# Side-chain swaps in a minibinder for a cucurbit phosphotransfer protein

The binder covered a largely helical surface on a histidine-containing phosphotransfer protein from Cucurbitaceae, where phenylalanines and other nonpolar residues lay among charged side chains and a short loop. The binder itself had two helices, with the second supplying most of the contact.

Target sequence: MNSISSTINHLCIIFIPCFQVFFFHFSFHFESKMALPILKGLLQDYVQSLLNEKIIDERFSQIRTKLEEPDFIQLINVYLNDVESRLSEFSCFIDSVDVNFSKLSMMAHKIEEKSTRIGARHMKLASIHLIQACDKEDHKLVSQSLCWMKHEFINTRNKLQPVLQMEQRILRLMSKQT

Starting binder: NDNDDELEEEEEELRELKKLLAKVKKEKKEVKKMIKKTSNKETREALKSMLKLLNLMEKRVKKYIRKVKKEIKKLKKQ

Folding the sequences together gives this model.
Amino acid sequence: MNSISSTINHLCIIFIPCFQVFFFHFSFHFESKMALPILKGLLQDYVQSLLNEKIIDERFSQIRTKLEEPDFIQLINVYLNDVESRLSEFSCFIDSVDVNFSKLSMMAHKIEEKSTRIGARHMKLASIHLIQACDKEDHKLVSQSLCWMKHEFINTRNKLQPVLQMEQRILRLMSKQT
Amino acid sequence: NDNDDELEEEEEELRELKKLLAKVKKEKKEVKKMIKKTSNKETREALKSMLKLLNLMEKRVKKYIRKVKKEIKKLKKQ
């Protein structure tokens, strides 16, 4: 019992820093002329894998190639923070005594619009299901669809964080080469 | 003399790339162990995403190791 509980707690503590440890090793211990091309290639391969998994769509790739790294990083961070805040607000409204499904539908539409704009495909699809549940005024279906969307949000955020971290490192490496 | 300096530079690059490859392989082993131990679905999916990223990085590092080994071989033939 203690062993199992301690292992679970250890994984939770290590999981978030494990991702940072990966980039720390790459960034800190790898000072070579090939650091920038390796990282750019890795980023491209990773973005392609997210496209293949349909986590993102071509809109995301178009935005990434059109924007400078700082603007792209900010755009994605703003999206992630905004959606997280909206999901929290949605959760509060669904738990109220007199559920206003029209209000919930409008809130879900806003998440869908923002997800479509940046090419977050899984978030867009989850938003469409949530909108449909709100339009049916089915509280159980809305609760299930919201749970699904929160899961998709966590998955999307976790998969986009490496993109942001690689973009940030590329920006730093590029400033050293000027 | 210029060839000797260039050869030393490429051999240093090879050493650095091999160090990075070893670290990537170690991280892959640890992530695979964590995947087997975790029961949390969200944690498992995040670890699988990390493993995918490490596999891509291993492929890239191996590619550049081959390029540097080829260049070293070329410089030694001069």

All structures and binding changes here were computed from predicted interfaces, and none was measured. Each mutant was built on, and compared with, the best design so far, called the baseline.

## 1. E10P and T38R

Binder E10, in the first helix, formed a salt bridge with target K33, while binder loop residue T38 had no stable contact. The mutant matched the baseline in silico. Neither new residue engaged the target, but the pose shifted and binder E9 took over the bridge, which may have compensated.

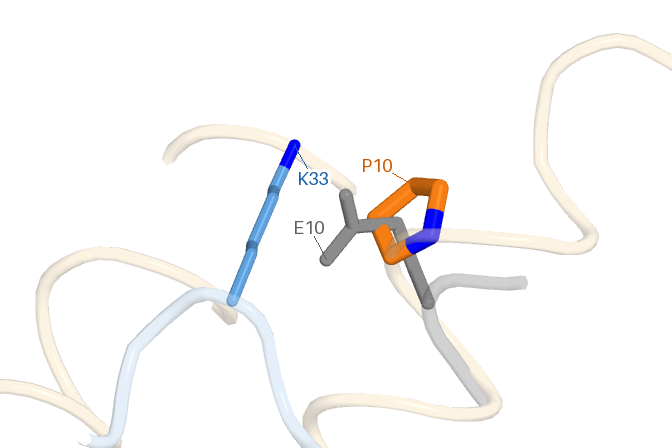
E10P near target K33, with the old side chain gray, the new one orange and target residues blue. Here and below, any dashes link polar atoms that lie close in one sampled model; the text counts only contacts that most of the models share.

## 2. E42D

Binder E42, early in the second helix, rested against target H151. Shortening it made no real difference in silico. The aspartate met target L11 instead, apparently an even trade.

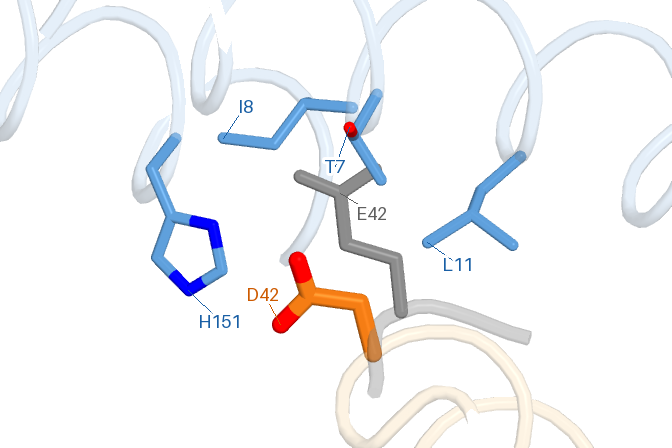
E42D with target T7, I8, L11 and H151, the old binder overlaid on the new pose.

## 3. L20D and E42I

Binder L20, in the first helix, lay against target F26 and F30, and binder E42 against target H151. This pair underperformed in silico. The isoleucine kept H151, while the aspartate lost F26 and hydrogen-bonded to target E31 and S32 in a shifted pose. Putting charge beside aromatic rings was a plausible cost, though neither swap was tested alone.

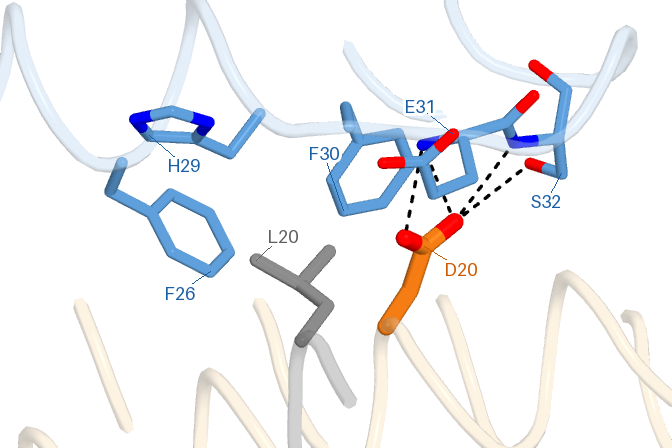
L20D among target F26, H29, F30, E31 and S32.

## 4. T43V and R60K

In the binder's second helix, T43 grazed target F15, and R60 touched target G41 and paired with target D45. In silico, the mutant came out level with the baseline. The valine reached target L11, and the lysine preserved both the positive charge and the arginine's contacts.

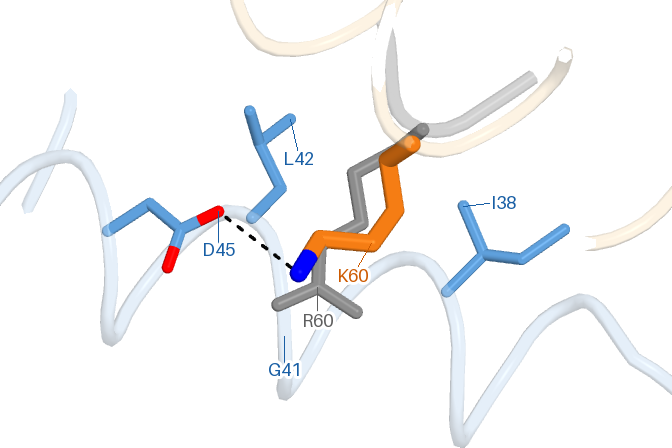
R60K beside target I38, G41, L42 and D45.

## 5. E42D and L47I

Binder E42 contacted target H151, and binder L47, further along the helix, contacted target F15. The result was again a tie in silico. The aspartate hydrogen-bonded to H151, the isoleucine left the interface, and binder M50 lost target F19. Those nonpolar contacts were either minor or offset.

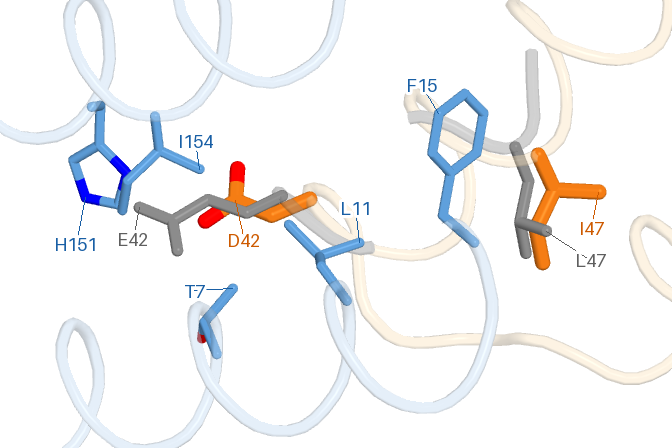
E42D and L47I with target T7, L11, F15, H151 and I154.

## 6. L56I

Binder L56 sat midway along the second helix, against target D45 and Y46. Its isomer underperformed in silico. Isoleucine kept both partners and added target L42, so lost contacts were not the explanation. Branching next to the backbone may have fitted this spot less comfortably.

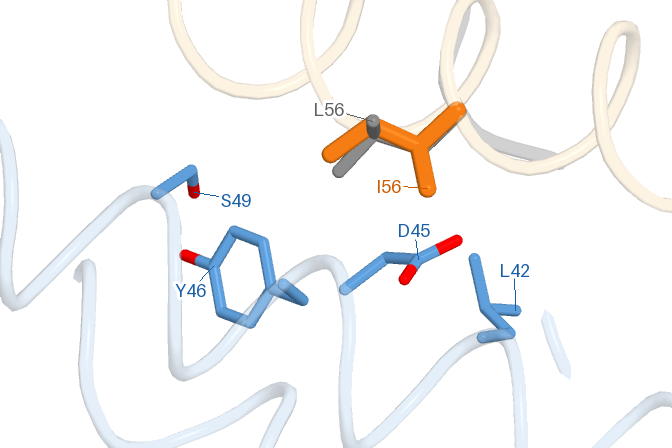
L56I facing target L42, D45, Y46 and S49.

## 7. L53Y

Binder L53 occupied a hydrophobic pocket lined by target F19, F23, L42, Y46 and P162. With tyrosine there, the mutant underperformed in silico by a wide margin. No reliable pose emerged. The ring was probably too bulky, and its hydroxyl would have been costly to bury.

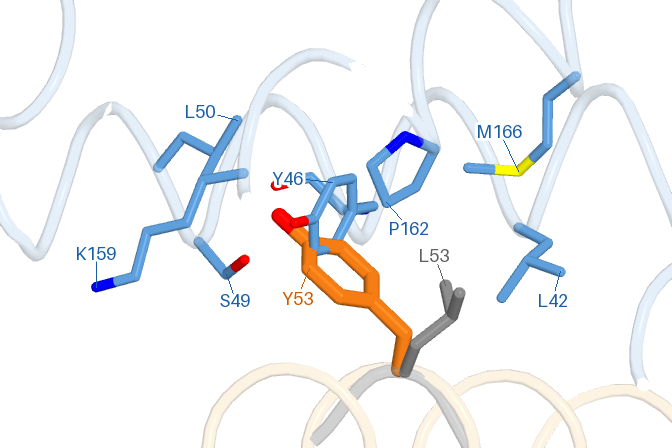
L53Y overlaid on the earlier pose, with target L42, Y46, S49, L50, K159, P162 and M166.

## 8. E9D and Y64R

Binder E9 only brushed target K33, whereas binder Y64, late in the second helix, covered target M34 and I38. The mutant underperformed the baseline in silico. The pose moved, the aspartate had no lasting contact, and the arginine retained only I38. A flat ring may have suited that nonpolar patch better, but the swaps were not separated.

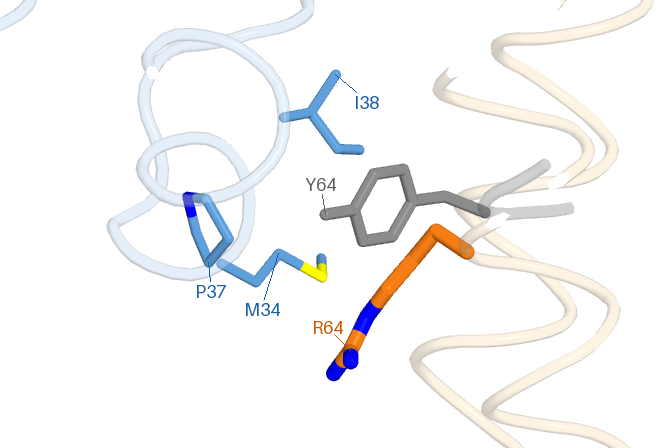
Y64R next to target M34, P37 and I38.

## 9. A46V and M57E

Binder A46 touched target F15, and binder M57 nestled among target F22, F26 and L42. Together the swaps underperformed severely in silico. The complex could not be modelled with confidence. Burying a carboxylate in the methionine's greasy site seemed the likelier cause, although valine could have contributed.

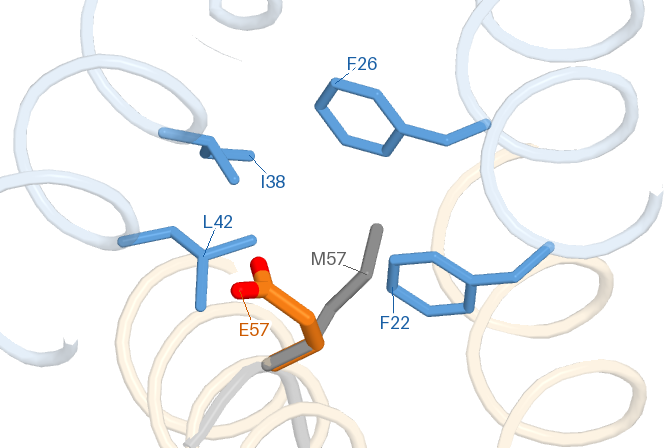
M57E overlaid on the earlier pose, with target F22, F26, I38 and L42.

## 10. K41Y

Binder K41, near the start of the second helix, had no persistent partner on the target. The swap was neutral in silico. Tyrosine found no partner either, consistent with a position outside the interface.

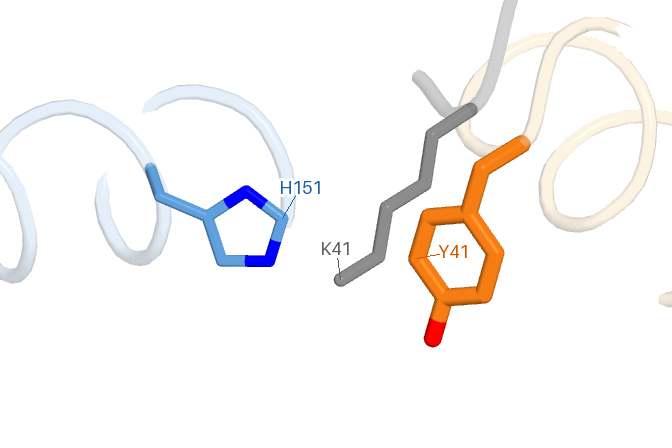
K41Y with target H151.

## 11. L53F and Y64N

Binder L53 filled the pocket by target Y46 and P162, and binder Y64 lay over target M34 and I38. This combination underperformed in silico. The phenylalanine gained target F22 and M166 but lost P162, while the asparagine kept the tyrosine's partners. Crowding in the pocket, poorer nonpolar cover at binder position 64, or both could have been responsible.

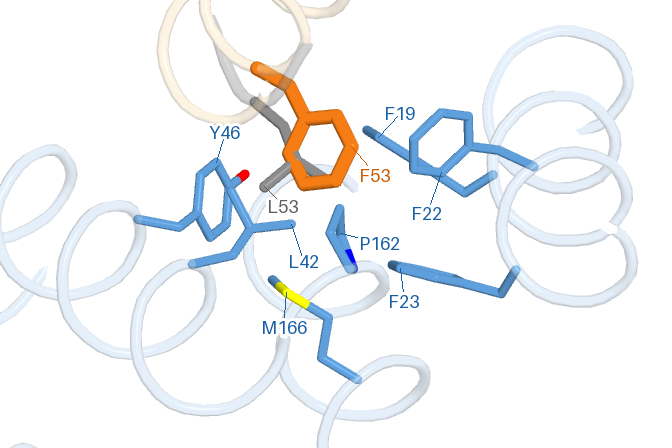
L53F surrounded by target F19, F22, F23, L42, Y46, P162 and M166.

## 12. L17F

Binder L17, in the first helix, leaned on F30 in the target's loop. In silico, phenylalanine underperformed leucine. It kept F30 and also reached target M34 and I38, so the contacts alone did not account for the drop.

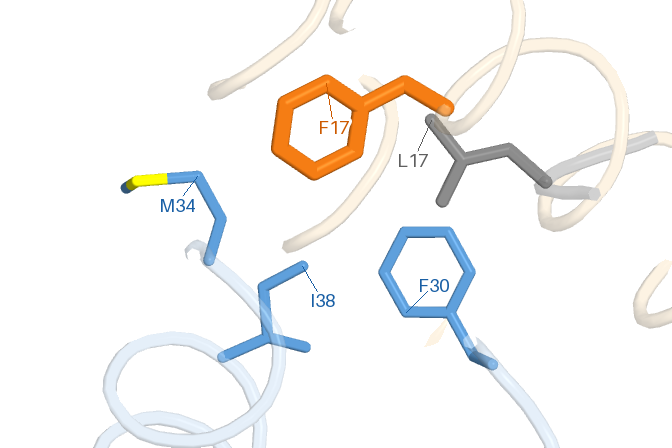
L17F against target F30, M34 and I38.

## 13. L53I

This swap moved a branch point in binder L53, the residue enclosed by target F19, F23, L42, Y46 and P162. The mutant outperformed the baseline in silico and replaced it. Isoleucine held L42, Y46 and P162 while giving up both phenylalanines. Its compact, nonpolar shape may have seated better, which also fitted the poor showing of the aromatic variants.

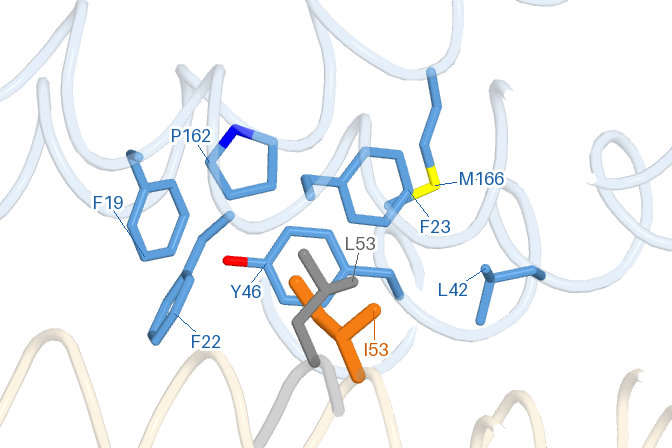
L53I with target F19, F22, F23, L42, Y46, P162 and M166.

## 14. D2P and K41R

Neither D2, at the binder's N-terminal end, nor binder K41 engaged the target. The mutant performed on par with the L53I baseline in silico. Both new residues stayed clear of the target, and binder E13 lost a hydrogen bond to the backbone of target K33 at no evident cost.

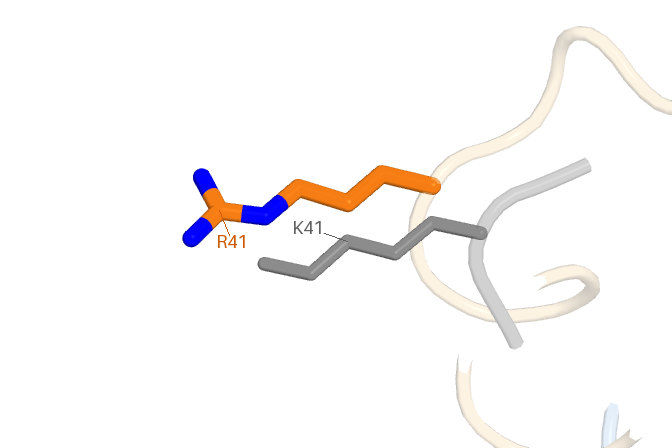
K41R, with no target residue near enough to draw.

## 15. L17Q and I53T

Binder L17 contacted target F30, and binder I53 contacted target L42, Y46 and P162. The mutant drastically underperformed in silico. It gave no trustworthy pose. Threonine is branched like isoleucine but smaller and polar, so shape without hydrophobicity may not have sufficed, though the glutamine made a second nonpolar contact site polar at the same time.

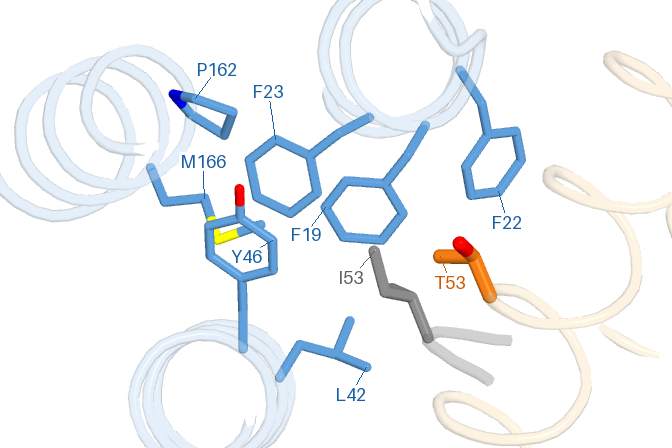
I53T with target F19, F22, F23, L42, Y46, P162 and M166.

## 16. V24T and R60Q

Binder V24, in the first helix, made no regular contact, while binder R60 touched target G41 and formed a salt bridge with target D45. The pair outperformed the baseline in silico, and both swaps were carried forward. The threonine stayed off the target. The glutamine kept G41, hydrogen-bonded to D45 and gained target L42, which binder I53 lost. A neutral amide may have suited this polar-nonpolar boundary better than arginine or lysine, although R60Q was never tested alone.

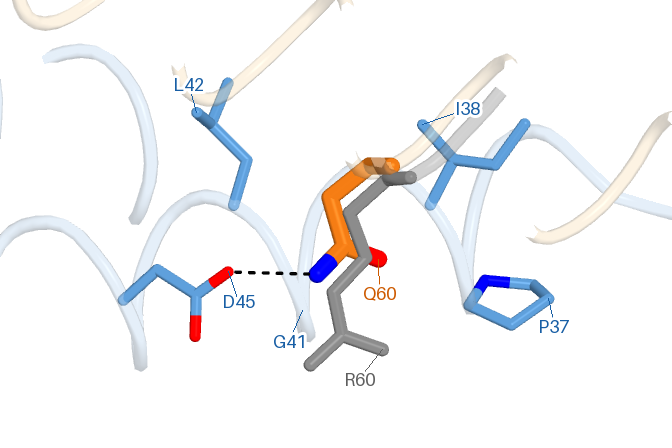
R60Q alongside target P37, I38, G41, L42 and D45.

## 17. E42M and S49N

In this baseline, binder E42 only skimmed target H151, and binder S49, in the same helix, scarcely reached target Y46 and K159. The mutant outperformed it in silico and became the new baseline. The methionine lay against target H151 and I154, and the asparagine hydrogen-bonded to Y46 and met K159. Binder K52 also gained target Y46 and S49. Firming up marginal contacts probably helped, but the credit could not be divided between the swaps.

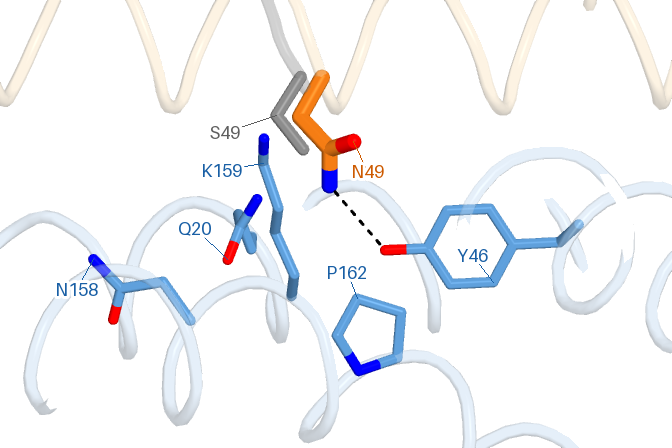
S49N among target Q20, Y46, N158, K159 and P162.

## 18. M42F

Binder M42 rested on target H151 and I154. Phenylalanine left performance essentially unchanged in silico, so methionine stayed. The ring kept H151 and exchanged I154 for target T7 and L11, suggesting room for different shapes at this edge.

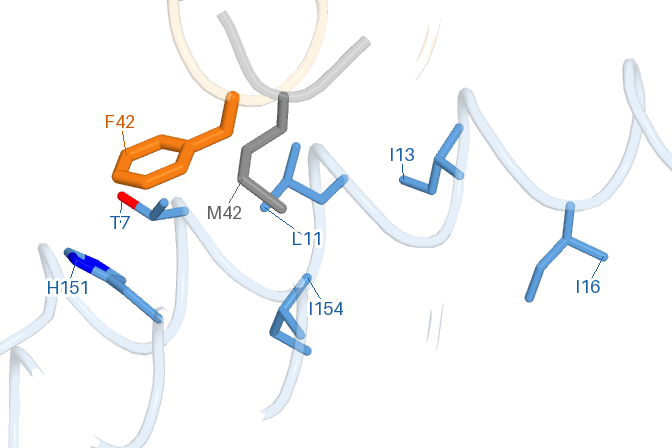
M42F with target T7, L11, I13, I16, H151 and I154.

## The final design and what the target wants

The best design was mutant 17, carrying V24T, E42M, S49N, L53I and R60Q. It far outperformed the starting binder in silico, with a confidently predicted interface.

Final binder: NDNDDELEEEEEELRELKKLLAKTKKEKKEVKKMIKKTSNKMTREALKNMLKILNLMEKQVKKYIRKVKKEIKKLKKQ

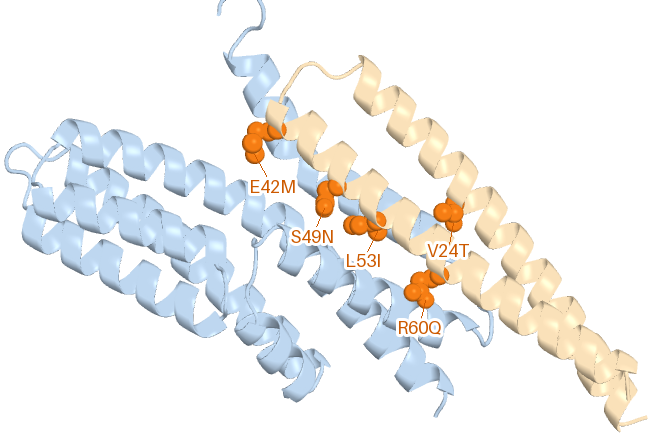
The final complex, with the target pale blue, the binder pale orange and the changed side chains as orange spheres.

The predictions favored a nonpolar core along the binder's second helix. Binder position 53 did best with isoleucine against target Y46 and P162, and position 56 preferred leucine to isoleucine beside target D45 and Y46. Paired swaps gave weaker support for keeping binder M57 on target L42 and binder Y64 over target M34 and I38. In the first helix, the predictions favored leucine at 17 and, less certainly, at 20, both on target F30.

Around that core, the favored designs had neutral hydrogen-bonding groups, with binder N49 facing target Y46 and binder Q60 facing target D45, though each arrived with another swap. Binder position 42, by target H151, tolerated acidic, methionine and aromatic side chains, and position 41 mattered little.

The predictions argued against aromatic bulk at binder positions 17 and 53 and, on evidence from paired swaps, against polar or charged replacements at 17, 20, 53, 57 and 64. Reaching more target residues was no guarantee of stronger predicted binding, and fit appeared to matter more.